# Mutations in a nanobody against a bacterial integron cassette protein

The target was a bacterial integron cassette protein: MKSKKNGKNTLKVEVQNISRHGFWLFVKDKEYFLTFKQFPWFKEAKVSEIQNVQLNHEHHINWPSLDIDLELEALEKPEKYPMFYK

The starting nanobody, numbered sequentially along its chain, was: QVQLVESGGGLVQAGGSLRLSCAASGYTSSIDIMGWYRQAPGKERELVAGINTGTGDTYYADSVKGRFTISRDNAKNTVYLQMNSLKPEDTAVYYCAAKLGERRLRLYWGQGTQVTVSS

Computed backbone of the complex, before any changes:
Amino acid sequence: MKSKKNGKNTLKVEVQNISRHGFWLFVKDKEYFLTFKQFPWFKEAKVSEIQNVQLNHEHHINWPSLDIDLELEALEKPEKYPMFYK
Amino acid sequence: QVQLVESGGGLVQAGGSLRLSCAASGYTSSIDIMGWYRQAPGKERELVAGINTGTGDTYYADSVKGRFTISRDNAKNTVYLQMNSLKPEDTAVYYCAAKLGERRLRLYWGQGTQVTVSS
């Protein structure tokens, strides 16, 4: 996890506060709550699998152990993705 | 890696029709959703129409309902957007988009095709 705001720093992403309803995803200086209702593939996942997350090219959030890949913009502006995120 | 190739754009007079095509190739898993976005100059890209390839369910933006129809061929590799009763406000670059698999919420995009509707 890197907290510096230098131009060469790898972008930071981290999962926190996993509960039975979902978890918080911190991306750079913003936070998003991902519910298991909206993202059911996480509900039966191991904590270690959910915590194994990476931010690719500043645009894509990937969980390699779960084969999950999502657009960061879909978390920021979900109204632009109505059919893809129900 | 999936490739999406749009075709069918062009110049048409208001009231006319165009049919856009999007051919998908280079994928190893099923495409879950395909759709069309458009972007007019100075505006944000918006979803125009989409189709769930498994259920056949469709989506249309309110501005195009009753005028545009999205469809998919039997091979499920190509989607079409039939655009009828075109208006000058439909002028935009139209982009094909695809979502692969249930867990893949990342979209893949074509390069876009220009549609220009003259009054």

All structures and changes in binding described here came from computation, not from experiment.

## R104K

Replacing R104 in the nanobody's CDR3 with lysine strengthened predicted binding. The starting design could not be placed reliably on the target, whereas in the mutant K104 formed a salt bridge with target D67 and lay against D69. A positive charge suits this acidic patch, but arginine carries one too, so the contacts did not explain the preference for lysine. The mutant became the best design so far.

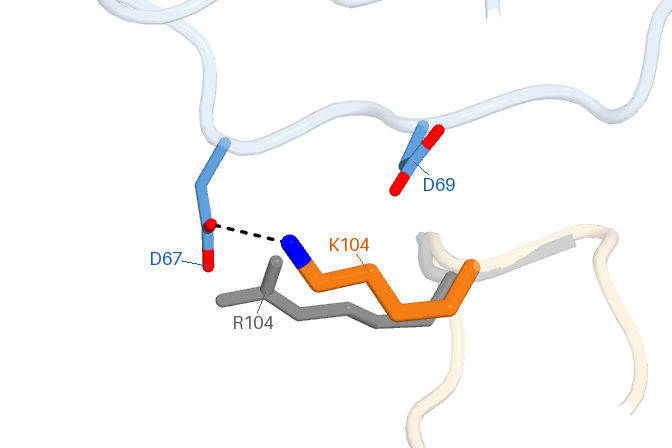
R104K beside target D67 and D69, with the old side chain gray, the new one orange and target residues blue. Each close-up shows one of several predicted models, with close polar atoms joined by dashes; only those that persist from model to model count as bonds in the text.

## L107Q

With L107Q, also in CDR3, the modelled interaction became far weaker. Leucine had rested against target Y81 and F84 while its backbone hydrogen-bonded to E71, and the mutant had no dependable binding geometry. A polar amide was probably a poor partner for those aromatic rings. L107 was kept.

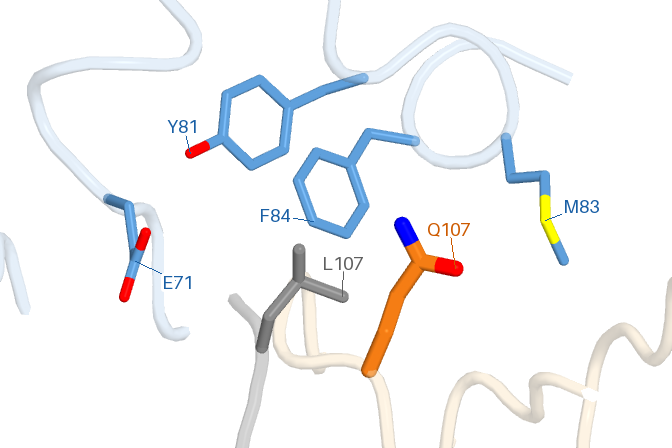
L107Q with target E71, Y81, M83 and F84.

## K104S

The K104S mutant was predicted to bind more weakly than the best design so far. Serine hydrogen-bonded to the backbone of target D69, and nanobody R106 gained contact with that residue, but the salt bridge to target D67 disappeared. The new contacts apparently did not repay the lost charge pair, and lysine stayed.

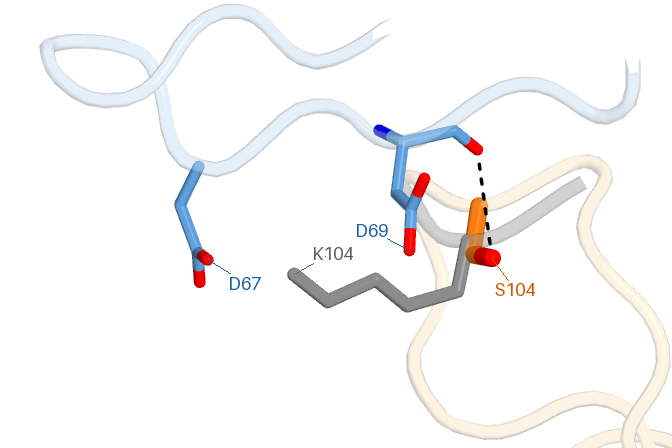
K104S near target D67 and D69.

## Y59G

In CDR2, Y59G weakened the modelled interaction and was set aside. The tyrosine had lain against target P82 and M83, while glycine made no lasting contact. Removing the ring probably left this nonpolar surface less well covered.

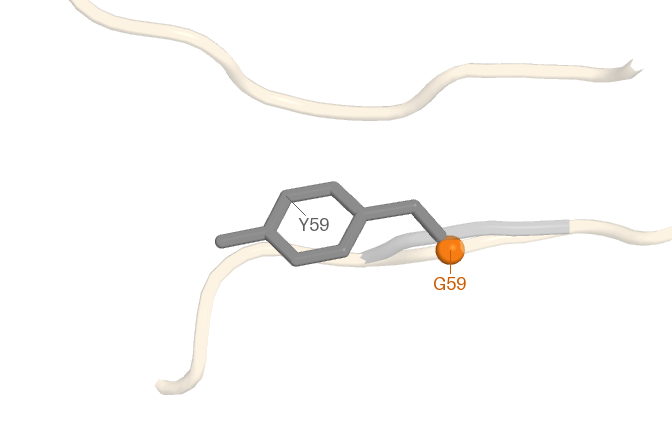
Y59G, with the previous nanobody superimposed on the new pose.

## E102I

Predicted binding weakened when CDR3 residue E102 became isoleucine. The glutamate had only grazed target W41, yet the mutant could not be positioned with confidence. So marginal a contact did not account for the outcome. E102 was retained.

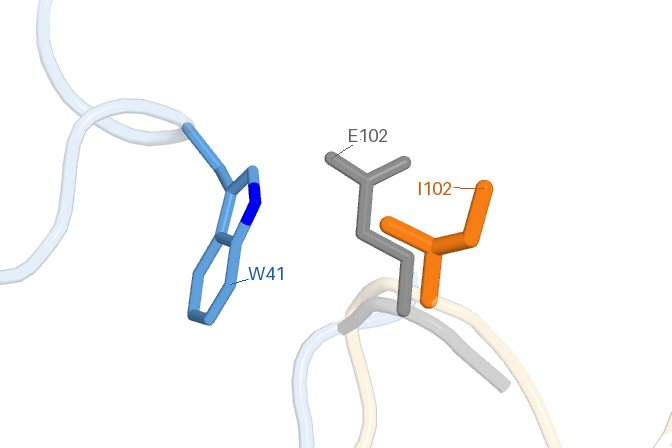
E102I next to target W41.

## I33A

The CDR1 mutation I33A left predicted binding about the same. Alanine still met target M83, as isoleucine had. Elsewhere, nanobody Y59 lost its contact with M83, while nanobody E102 and R106 settled against target W41 and D69, respectively. Either the larger side chain mattered little or these shifts offset its loss. The best design so far kept I33.

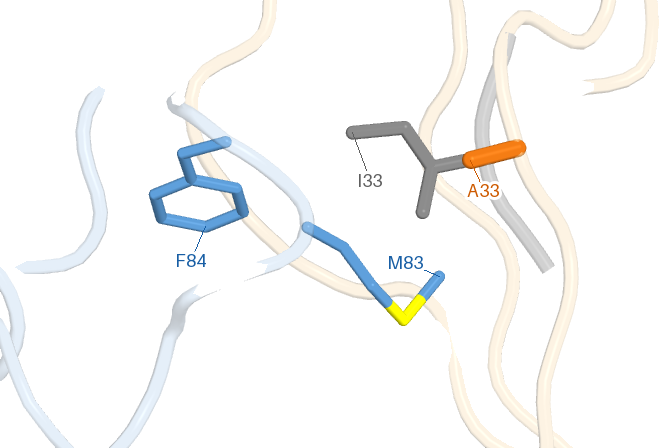
I33A with target M83 and F84.

## D57Q

Changing D57 in CDR2 to glutamine made no appreciable difference to the modelled interaction. A glancing contact with target M83 gave way to an equally faint one with K86, and nanobody R106 gained a hydrogen bond to target H60. Position 57 seemed peripheral, and the mutation was not carried forward.

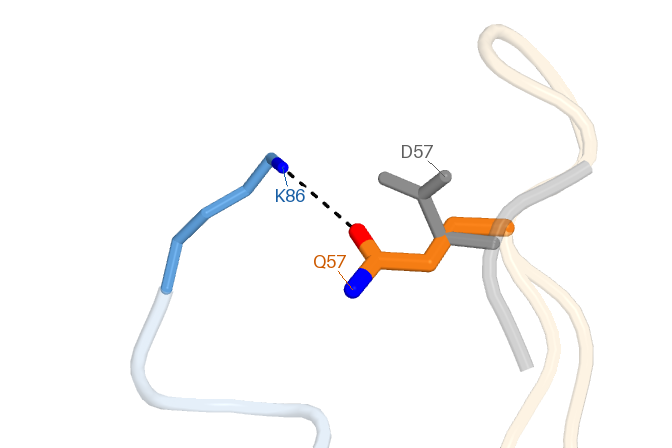
D57Q beside target K86.

## E102Y

E102Y gave weaker predicted binding and was dropped. A tyrosine might in principle stack on target W41, which the glutamate only brushed, but no reliable arrangement of the complex emerged. Together with E102I, this suggested that charge or flexibility served position 102 better than hydrophobic bulk, though the contacts did not show why.

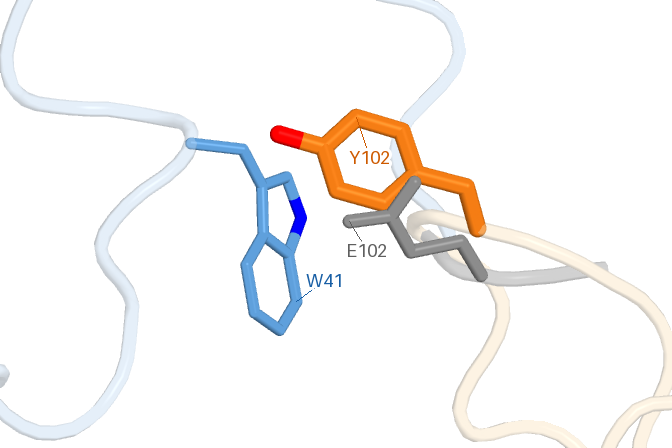
E102Y alongside target W41.

## K99F

The modelled interaction was much weaker after the CDR3 mutation K99F. Lysine had leaned on target F84, and with phenylalanine the nanobody's placement became uncertain. The slender, flexible chain of lysine can lie along an aromatic face, perhaps in a space that a rigid ring could not occupy. K99 remained.

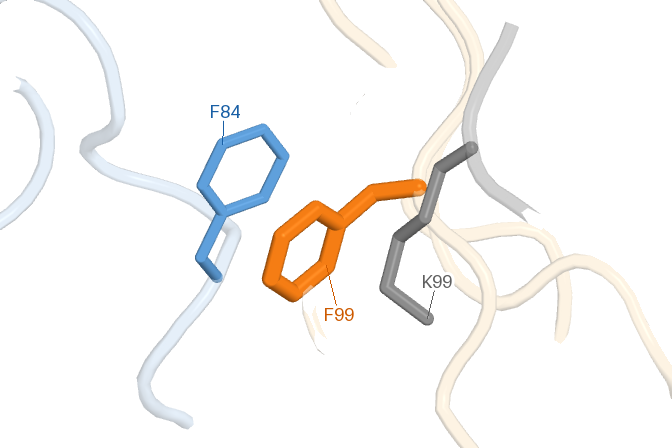
K99F with target F84.

## R106K

Exchanging R106 in CDR3 for lysine weakened predicted binding, so the mutant was not kept. Both side chains lay against target H60, and nanobody I33 even gained a contact with target F84, leaving the loss without an evident cause. Positive charge alone seemed insufficient, and arginine's flat guanidinium group may have matched the histidine ring better.

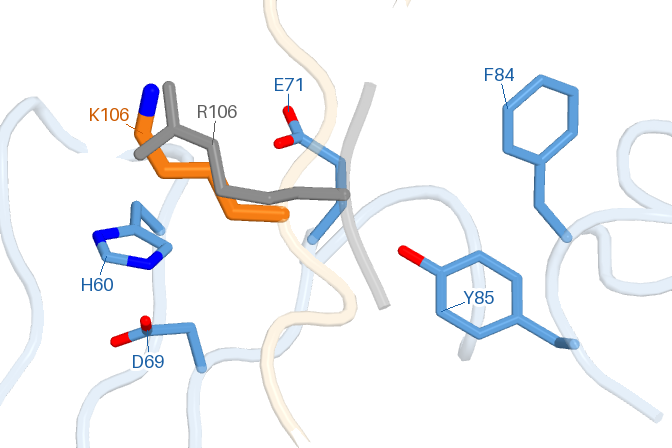
R106K among target H60, D69, E71, F84 and Y85.

## N52Y

In CDR2, N52Y made the modelled interaction stronger. Asparagine had scarcely reached target M83. Tyrosine hydrogen-bonded to that residue's backbone and fitted against both M83 and K86, while nanobody framework residue L47 also came into contact with M83. A long aromatic side chain with a polar tip plausibly suited a site offering both nonpolar surface and exposed backbone. N52Y joined R104K in the best design so far.

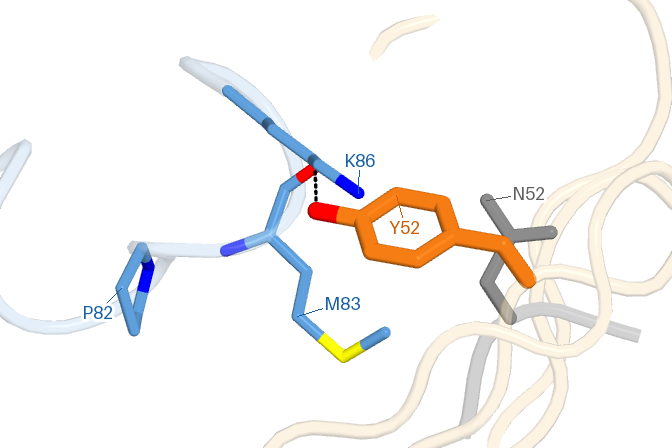
N52Y with target P82, M83 and K86.

## Y52V

Mutating the new Y52 to valine made predicted binding far weaker. The hydrogen bond to the backbone of target M83 and the contact with K86 vanished, leaving only a light touch on M83. Since neither asparagine nor valine matched tyrosine, its reach and hydrogen bonding probably counted for more than hydrophobicity alone. Y52 was kept.

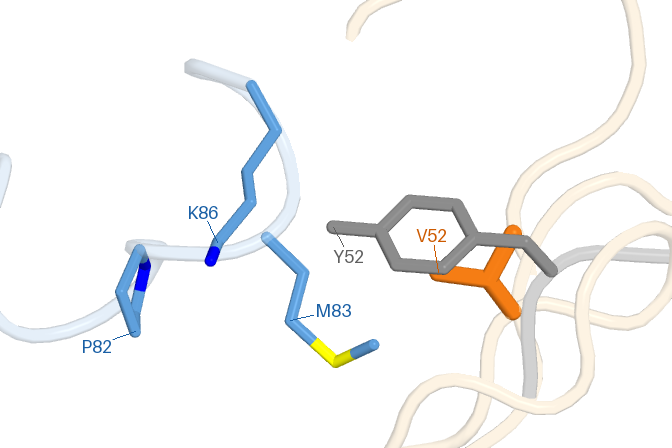
Y52V near target P82, M83 and K86.

## D57E

With D57E, the modelled interaction was essentially unchanged. In the best design so far, D57 now formed a salt bridge with target K86, whereas the longer glutamate held no persistent contact. That bridge apparently contributed little, as is common for charge pairs exposed to water. Aspartate stayed.

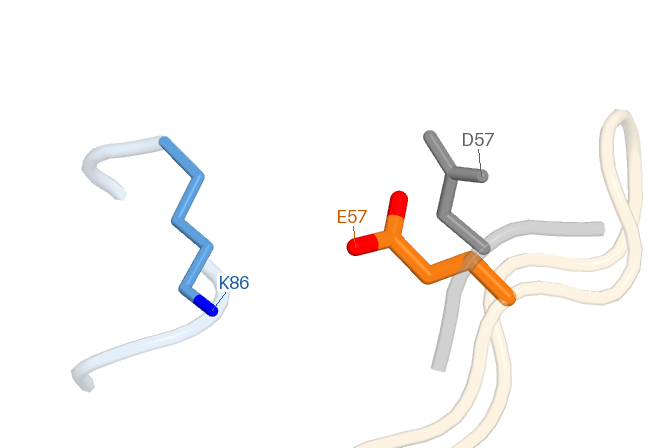
D57E next to target K86.

## L105N

The CDR3 mutation L105N greatly weakened predicted binding and was rejected. Leucine had nestled among target F39, W41, L70 and F84, with main-chain hydrogen bonds to the backbone of D69 and E71. Asparagine preserved those bonds and most of the contacts but no longer reached F39, and nanobody K104 lost a hydrogen bond to the backbone of target D67. The likely cost lay in burying a polar amide in a hydrophobic pocket, which intact backbone pairing could not offset.

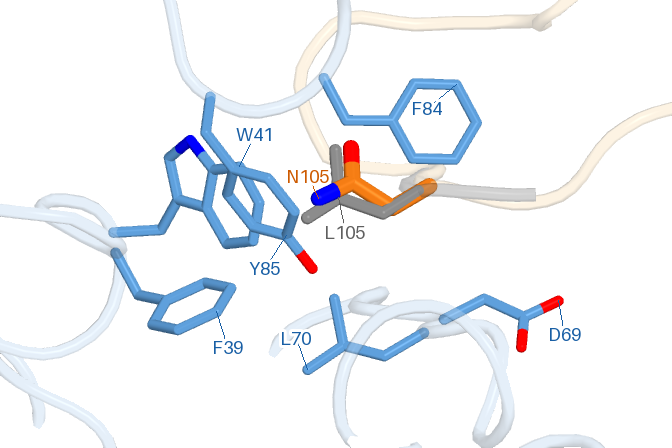
L105N amid target F39, W41, D69, L70, F84 and Y85.

## R106Y

Predicted binding grew stronger with R106Y. Arginine had contacted target H60 and D69, whereas tyrosine lay against H60 and E71. Nanobody E102 also gained closer contact with target W41. Tyrosine, arginine and lysine thus fared in that order, consistent with a flat group beside H60 mattering more than positive charge, despite the acidic neighbours. R106Y was added to the best design so far.

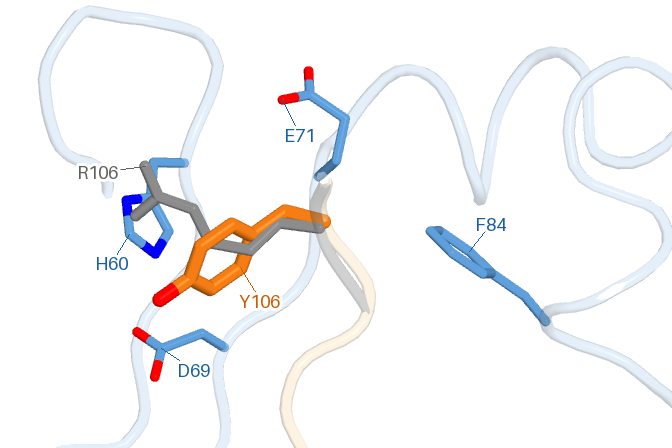
R106Y with target H60, D69, E71 and F84.

## K104G

K104G left the modelled interaction far weaker. By this stage, lysine formed salt bridges with target D67 and D69 and a hydrogen bond to the D67 backbone, while glycine merely skimmed target W41, I68, D69 and L70. Neighbouring nanobody R103 lost its backbone pairing with D69.

Other contacts shifted as well. Nanobody Y37 traded a hydrogen bond to the backbone of target K80 for contact with Y81, nanobody E102 held target W41 through a backbone hydrogen bond instead of packing, and nanobody L105 reached target Y85. Glycine probably both removed a charged anchor and loosened the loop, which would fit the milder loss with serine. K104 was retained.

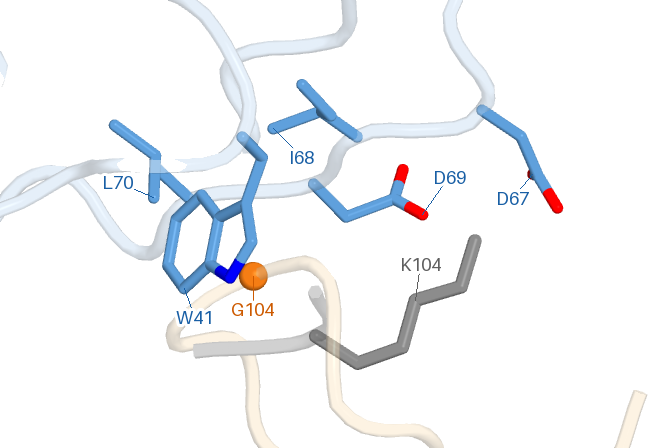
K104G with target W41, D67, I68, D69 and L70.

## The design with N52Y, R104K and R106Y

The best design overall carried N52Y, R104K and R106Y. Its predicted binding was far stronger than that of the starting nanobody, although its interface was modelled with only moderate confidence.

Its sequence was: QVQLVESGGGLVQAGGSLRLSCAASGYTSSIDIMGWYRQAPGKERELVAGIYTGTGDTYYADSVKGRFTISRDNAKNTVYLQMNSLKPEDTAVYYCAAKLGERKLYLYWGQGTQVTVSS

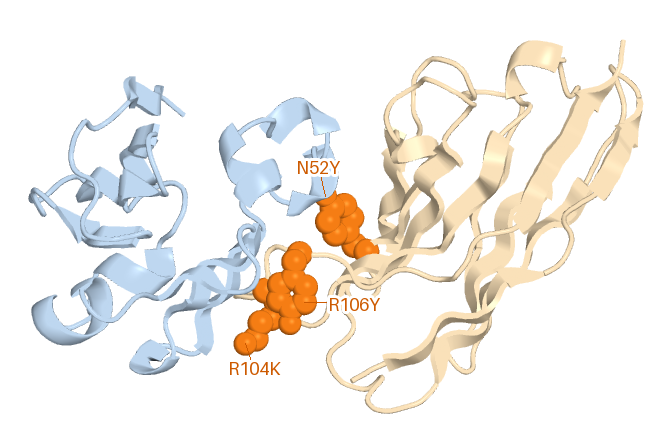
The whole final complex, with the target pale blue, the nanobody pale orange and the side chains from N52Y, R104K and R106Y as orange spheres.

## What the predictions favored for this target

The predictions favored a CDR3 whose backbone, at R103 and L105, paired with the target strand around D69 and E71. Along this stretch, the preferred nanobody side chains were lysine at 104 for target D67 and D69, leucine at 105 for the pocket of target F39, W41, L70 and F84, a flat aromatic ring at 106 beside target H60, and leucine at 107 against target Y81 and F84.

A second patch, around target P82 and M83, favored tyrosines at nanobody positions 52 and 59, with Y52 also hydrogen-bonding to the target backbone. The nanobody framework took part too: L47 lay on this patch, Y37 bonded to the backbone of target K80, and E44 formed salt bridges with target K77 and K80 while sitting near the like-charged E73. These framework positions were never mutated, so their importance remained untested.

The changes to avoid, by these predictions, were above all polar amides at nanobody positions 105 and 107, glycine at 104, valine at 52 and phenylalanine at 99. Replacing E102 with isoleucine or tyrosine was also unfavorable, whereas positions 33 and 57 tolerated the substitutions tried without gaining from them.